The target was a methyltransferase type 11 domain-containing protein from Lactobacillales. Its site, built mostly from helices and loops, combined an aromatic patch with polar and acidic flanks.

Target sequence: MEWDAKKYNTTHDFIFKYGAGLLELLPKEPKKVLDIGCGTGELTNQIAELGHEVTGIDQSINMINQAKESYPQLNVLQEDILNPSKRIGLYDSVFSNAVFHWIPDQELLLKNIAEHLKVNGQLLCEFGAVGNVQAIREAFGHELNMLGIVVEEPFCFTSVKDYRVLLLKHHFEIVEILEYDRPTPLKGGRSGLREWMEQFYAGELNELSKEEKETAFRNMERDLAPKLWKEDHWEADYRRLRIHALKK

Starting design, a three-helix minibinder of 69 residues: SDAEDLREKANELMRLAREGFARGASMAEIRRRVEALYERQLAESNEEVRRGLRSAFRDLARYLISLQI

All structures and binding outcomes here were computed; none was measured. Each mutant introduced its edits into the working design, meaning the best binder so far.

The first mutant changed asparagine 11 to serine, arginine 18 to histidine, alanine 25 to aspartate and serine 66 to isoleucine. Predicted affinity fell sharply, and no reliable pose emerged. Binder Arg18 had formed a salt bridge with target Glu42, and binder Ser66 a hydrogen bond with target Trp102. The replacements probably suited neither role.

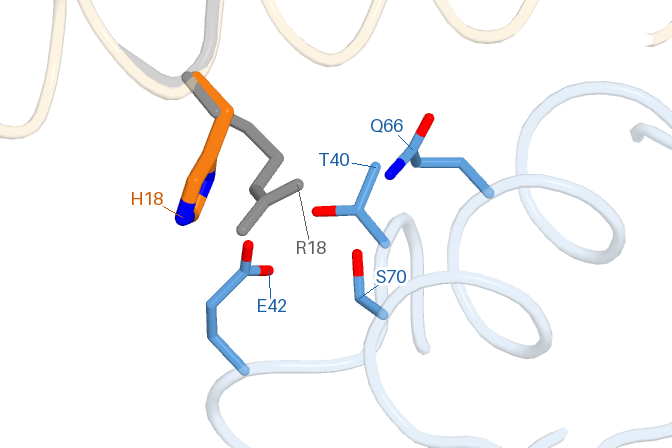
Arginine 18 to histidine, overlaid on the earlier pose, with the old side chain gray, the new one orange, and target Thr40, Glu42, Gln66 and Ser70 blue. These views use one predicted model apiece and draw its polar contacts as dashes; the text counts only contacts that most of the models share.

Changing arginine 7 to valine, leucine 64 to arginine and isoleucine 65 to valine was predicted to be strongly deleterious. Binder Ile65, in helix 3, had rested against target Trp102, Phe155 and Phe200. Shortening it and adding a charge next door may have spoiled that packing, though the new pose was uncertain.

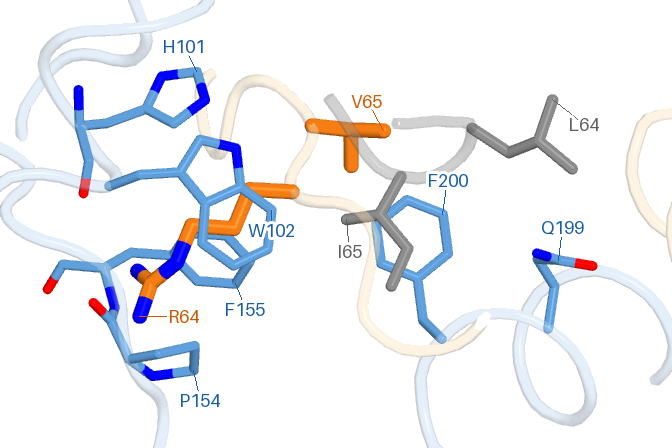
Isoleucine 65 to valine and leucine 64 to arginine, overlaid on the earlier pose near target Trp102, Phe155, Gln199 and Phe200.

With phenylalanine 21 to leucine and isoleucine 69 to leucine, predicted binding improved, and both edits were kept. The binder's terminal Leu69 retained the same contacts with target His101, Phe155, Phe157, Phe200 and Tyr238. Binder position 21, previously without a steady partner, now grazed target Ile15. Such small differences did not explain the gain.

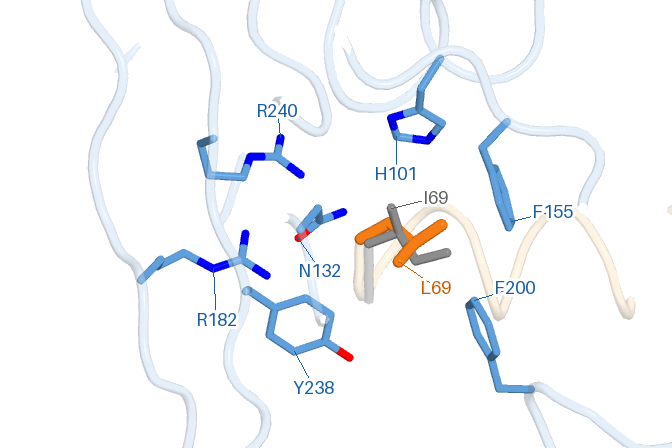
Isoleucine 69 to leucine, among target His101, Phe155, Phe200 and Tyr238.

A mutant combining arginine 7 to aspartate, arginine 62 to methionine, tyrosine 63 to valine and leucine 67 to valine greatly underperformed in silico and could not be placed confidently. Binder Tyr63 had touched target Gly39 and Met63 and hydrogen-bonded to Thr40. Valine was perhaps too small to cover that surface.

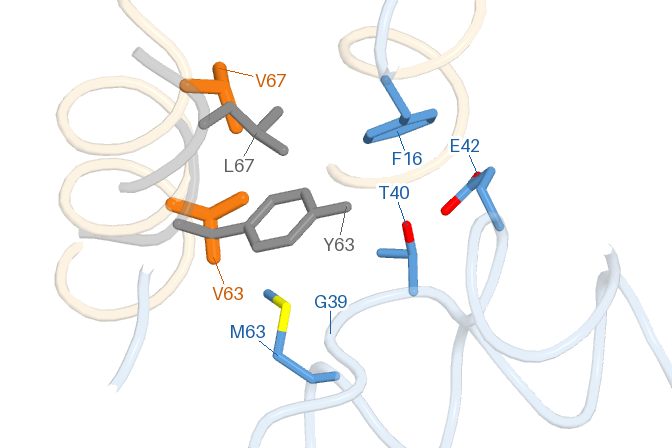
Tyrosine 63 and leucine 67 to valine, overlaid on the earlier pose near target Gly39, Thr40 and Met63.

Next came arginine 7 to alanine, methionine 14 to isoleucine, arginine 15 to alanine and leucine 21 to isoleucine. Predicted binding was greatly reduced, with no dependable pose. Binder Met14 had lain against target Asn62, Met63 and Gln66, while the two arginines reached target Asn65 and Glu69. Helix 1 plausibly lost too much reach at once.

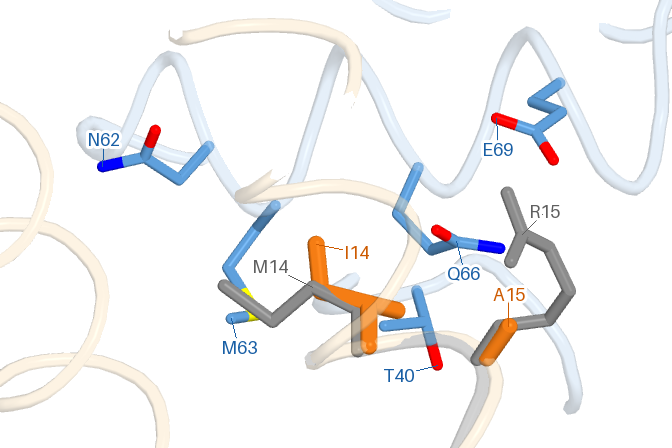
Methionine 14 to isoleucine and arginine 15 to alanine, overlaid on the earlier pose near target Met63, Gln66 and Glu69.

Pairing tyrosine 63 to tryptophan with isoleucine 65 to lysine made predicted affinity fall steeply and left the pose uncertain. Lysine put a charge where isoleucine had met target Trp102 and Phe200, a possible cost, although neither edit was tested alone.

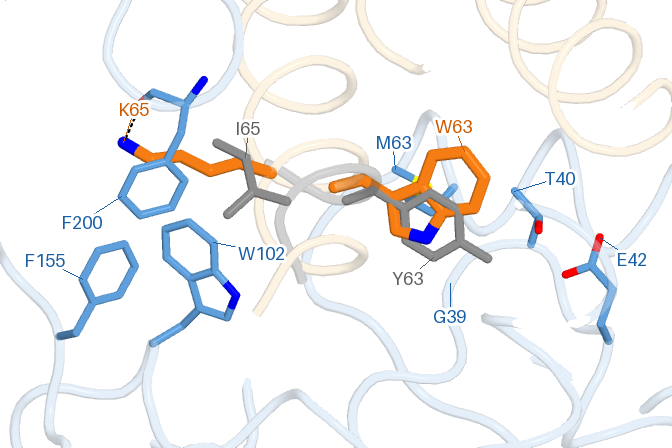
Tyrosine 63 to tryptophan and isoleucine 65 to lysine, with target Thr40, Met63, Trp102 and Phe200.

The combination of methionine 27 to phenylalanine, alanine 61 to valine and isoleucine 65 to lysine underperformed in silico. Binder Lys65 still touched target Trp102 and Phe200 and hydrogen-bonded to the latter's backbone, while binder Phe27 added contact with target Ile15. However, binder Gln68 lost its backbone bond to target Arg182. Two setbacks sharing Lys65 suggested that charge suited this aromatic surface poorly.

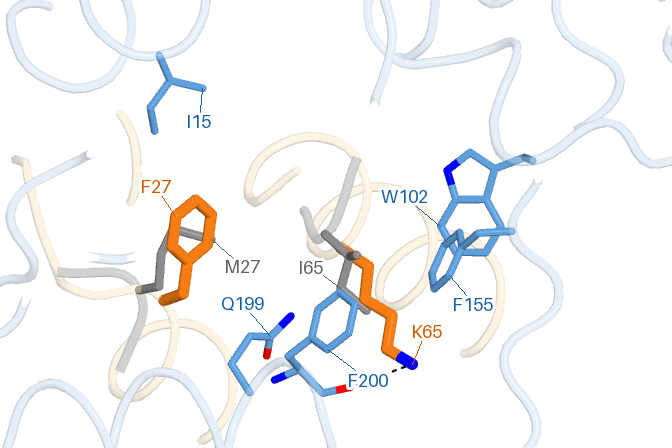
Isoleucine 65 to lysine and methionine 27 to phenylalanine, with target Ile15, Trp102, Gln199 and Phe200.

Another mutant changed alanine 10 to serine, arginine 18 to lysine and methionine 27 to phenylalanine. Predicted affinity rose greatly, and this became the working design. Binder Lys18 preserved the salt bridge to target Glu42 and hydrogen bond to Ser70, and binder Phe27 stayed against target Gln199. New hydrogen bonds joined binder Asn11 to target Gln66 and binder Ser55 to target Asn62, while a few helix 1 contacts disappeared. The helices may have settled better, but no single edit could take the credit.

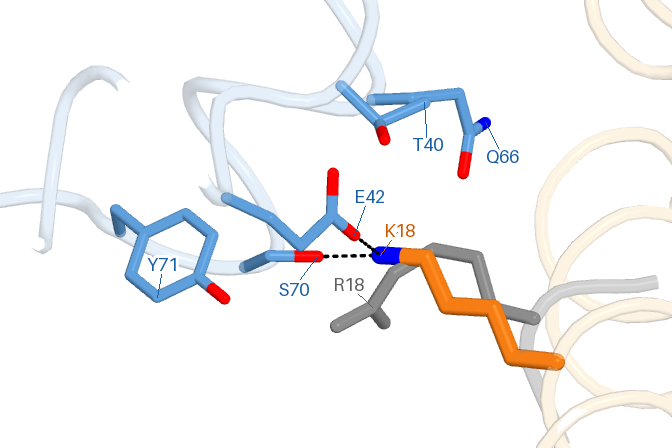
Arginine 18 to lysine, beside target Thr40, Glu42 and Ser70.

Together, alanine 28 to glycine, glutamate 29 to arginine, leucine 60 to tyrosine and tyrosine 63 to tryptophan were predicted to be beneficial, and all were carried forward. In binder helix 2, Gly28 made a backbone-to-backbone hydrogen bond with target Glu195. Binder Arg29 formed a salt bridge with that same glutamate, plausibly turning repulsion into attraction. In helix 3, where leucine had only brushed target Met63, binder Tyr60 covered target Asn62, Met63 and Gln66, hydrogen-bonding to the last. Binder Trp63 kept its packing against target Thr40 and Met63 without tyrosine's hydrogen bond.

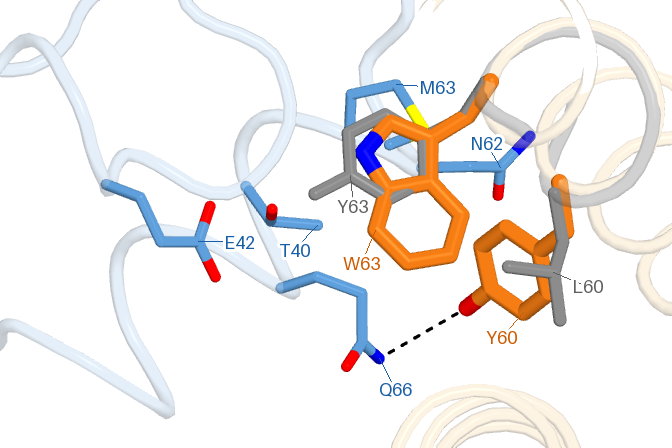
Tyrosine 63 to tryptophan and leucine 60 to tyrosine, with target Thr40, Asn62, Met63 and Gln66.

After phenylalanine 27 to methionine, arginine 62 to phenylalanine and isoleucine 65 to methionine, predicted binding was essentially unchanged, so the working design stood. Each position kept its target partners: Gln199, Trp102, and Trp102 with Phe200, respectively. These contacts apparently tolerated other sizeable nonpolar side chains.

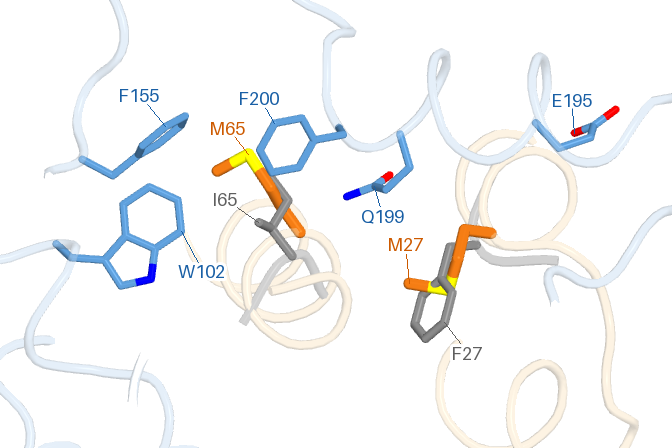
Isoleucine 65 and phenylalanine 27 to methionine, with target Trp102, Gln199 and Phe200.

Changing alanine 22 to leucine, phenylalanine 27 to arginine and tyrosine 60 to phenylalanine reduced predicted binding. Binder Leu22 gained packing against target Thr10 and Thr11, and binder Arg27 still met target Gln199. Binder Phe60, however, had no steady partner, suggesting that tyrosine's hydroxyl had anchored the ring to target Gln66.

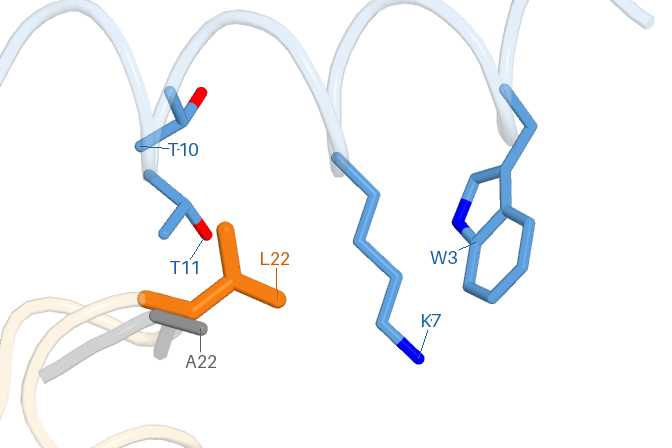
Alanine 22 to leucine, near target Trp3, Thr10 and Thr11.

A mutant with lysine 18 to arginine, arginine 29 to histidine and tyrosine 60 to methionine underperformed in silico. Binder Arg18 still paired with target Glu42 but missed Ser70. Binder His29 traded the salt bridge with target Glu195 for a backbone hydrogen bond, and binder Met60 scarcely reached target Met63. Any of these losses could have contributed.

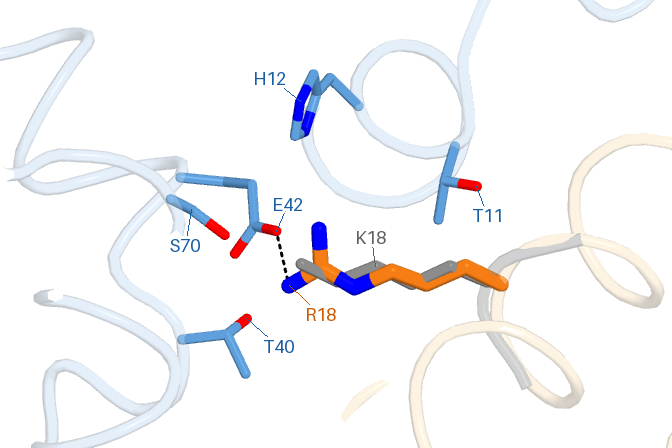
Lysine 18 to arginine, near target Thr11, Glu42 and Ser70.

The edits arginine 62 to tryptophan, isoleucine 65 to tyrosine and leucine 69 to tryptophan were predicted to be strongly deleterious. Binder Trp69 reached additional target residues, including Ala98, Asn132 and Val133, yet helix 2 lost packing against target Glu195, Gln199 and Ala202. The added bulk may have levered that helix away.

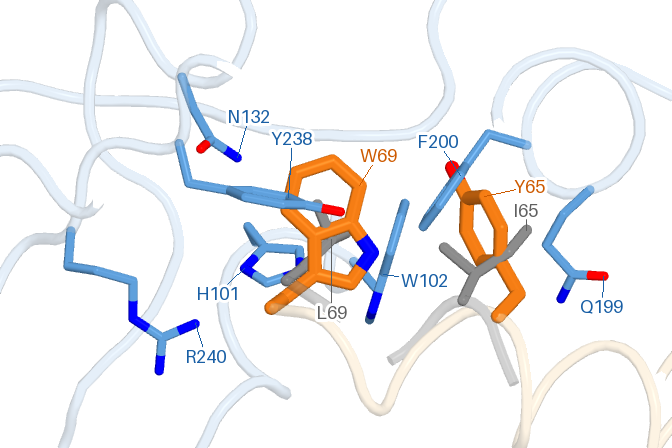
Leucine 69 to tryptophan and isoleucine 65 to tyrosine, among target His101, Trp102, Asn132 and Phe200.

With phenylalanine 27 to isoleucine and tryptophan 63 to asparagine, predicted affinity fell sharply, and no credible pose remained. Both edits removed rings, one from target Gln199 and the other from target Thr40 and Met63. Like the earlier valine, asparagine hinted that binder position 63 needed a broad aromatic face.

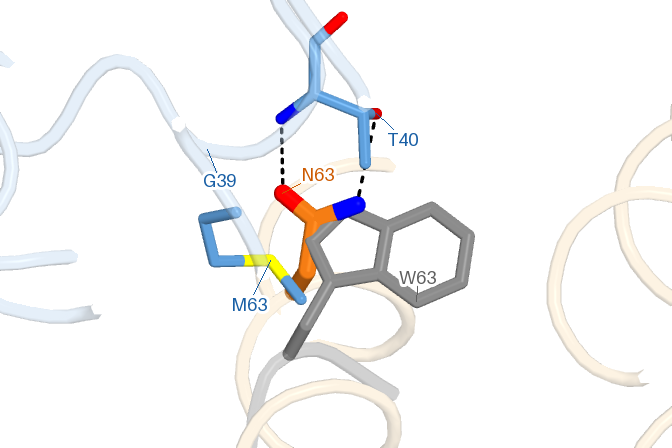
Tryptophan 63 to asparagine, beside target Gly39, Thr40 and Met63.

Combining alanine 22 to valine, phenylalanine 27 to glutamate and arginine 29 to phenylalanine greatly reduced predicted binding and left the binder's placement unresolved. This removed the arginine paired with target Glu195 and added an acid nearby, probably a poor match for that acidic flank.

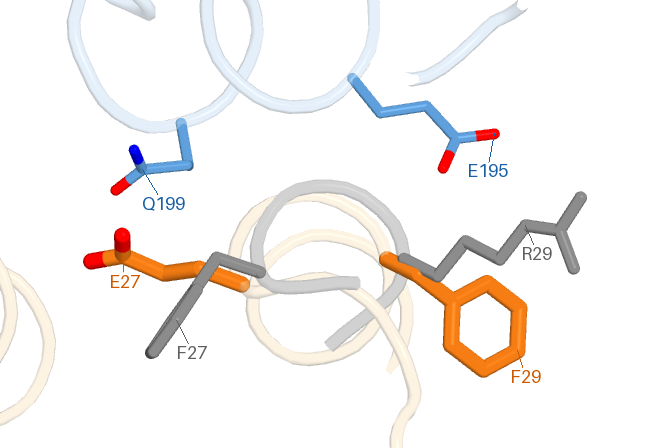
Phenylalanine 27 to glutamate and arginine 29 to phenylalanine, overlaid on the earlier pose near target Glu195 and Gln199.

The mutant carrying leucine 16 to arginine and glutamine 68 to methionine underperformed in silico by a wide margin. Binder Gln68 had hydrogen-bonded to target Trp196, Gln199 and Tyr238. Methionine packed in the same area but kept only a backbone bond to Tyr238. Binder position 16 had no steady target contact before or after, although arginine there might have disturbed the fold.

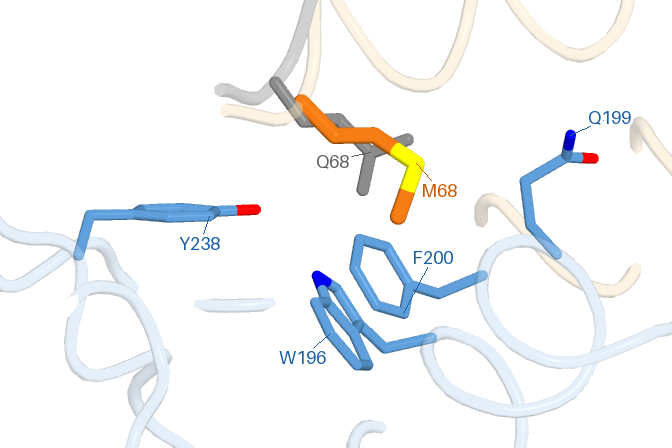
Glutamine 68 to methionine, among target Trp196, Gln199, Phe200 and Tyr238.

The best design overall far outperformed the start in silico and had a confidently modelled interface. It carried Ser10, Lys18, Leu21, Phe27, Gly28, Arg29, Tyr60, Trp63 and Leu69.

Final sequence: SDAEDLREKSNELMRLAKEGLARGASFGRIRRRVEALYERQLAESNEEVRRGLRSAFRDYARWLISLQL

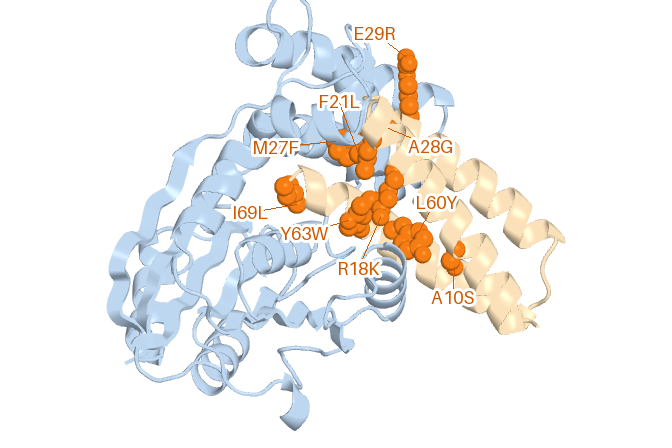
The final complex, with the target pale blue, the binder pale orange and side chains that differ from the start as orange spheres.

Because edits came in groups, preferences at single positions remained inferences. Along binder helix 3 and its tail, the predictions favored tyrosine at 60 for target Gln66, a large aromatic at 63 for target Thr40 and Met63, and a hydrogen-bonding glutamine at 68. Medium-sized hydrophobic residues at 65 and 69 suited the aromatic patch. Elsewhere, they favored lysine at 18 for target Glu42, phenylalanine or methionine at 27 for target Gln199, and glycine at 28 with arginine at 29 for target Glu195. They disfavored charge at 27 or 65, a small residue at 63, stripping helix 1 of its long side chains, and crowding the aromatic patch with several bulky rings.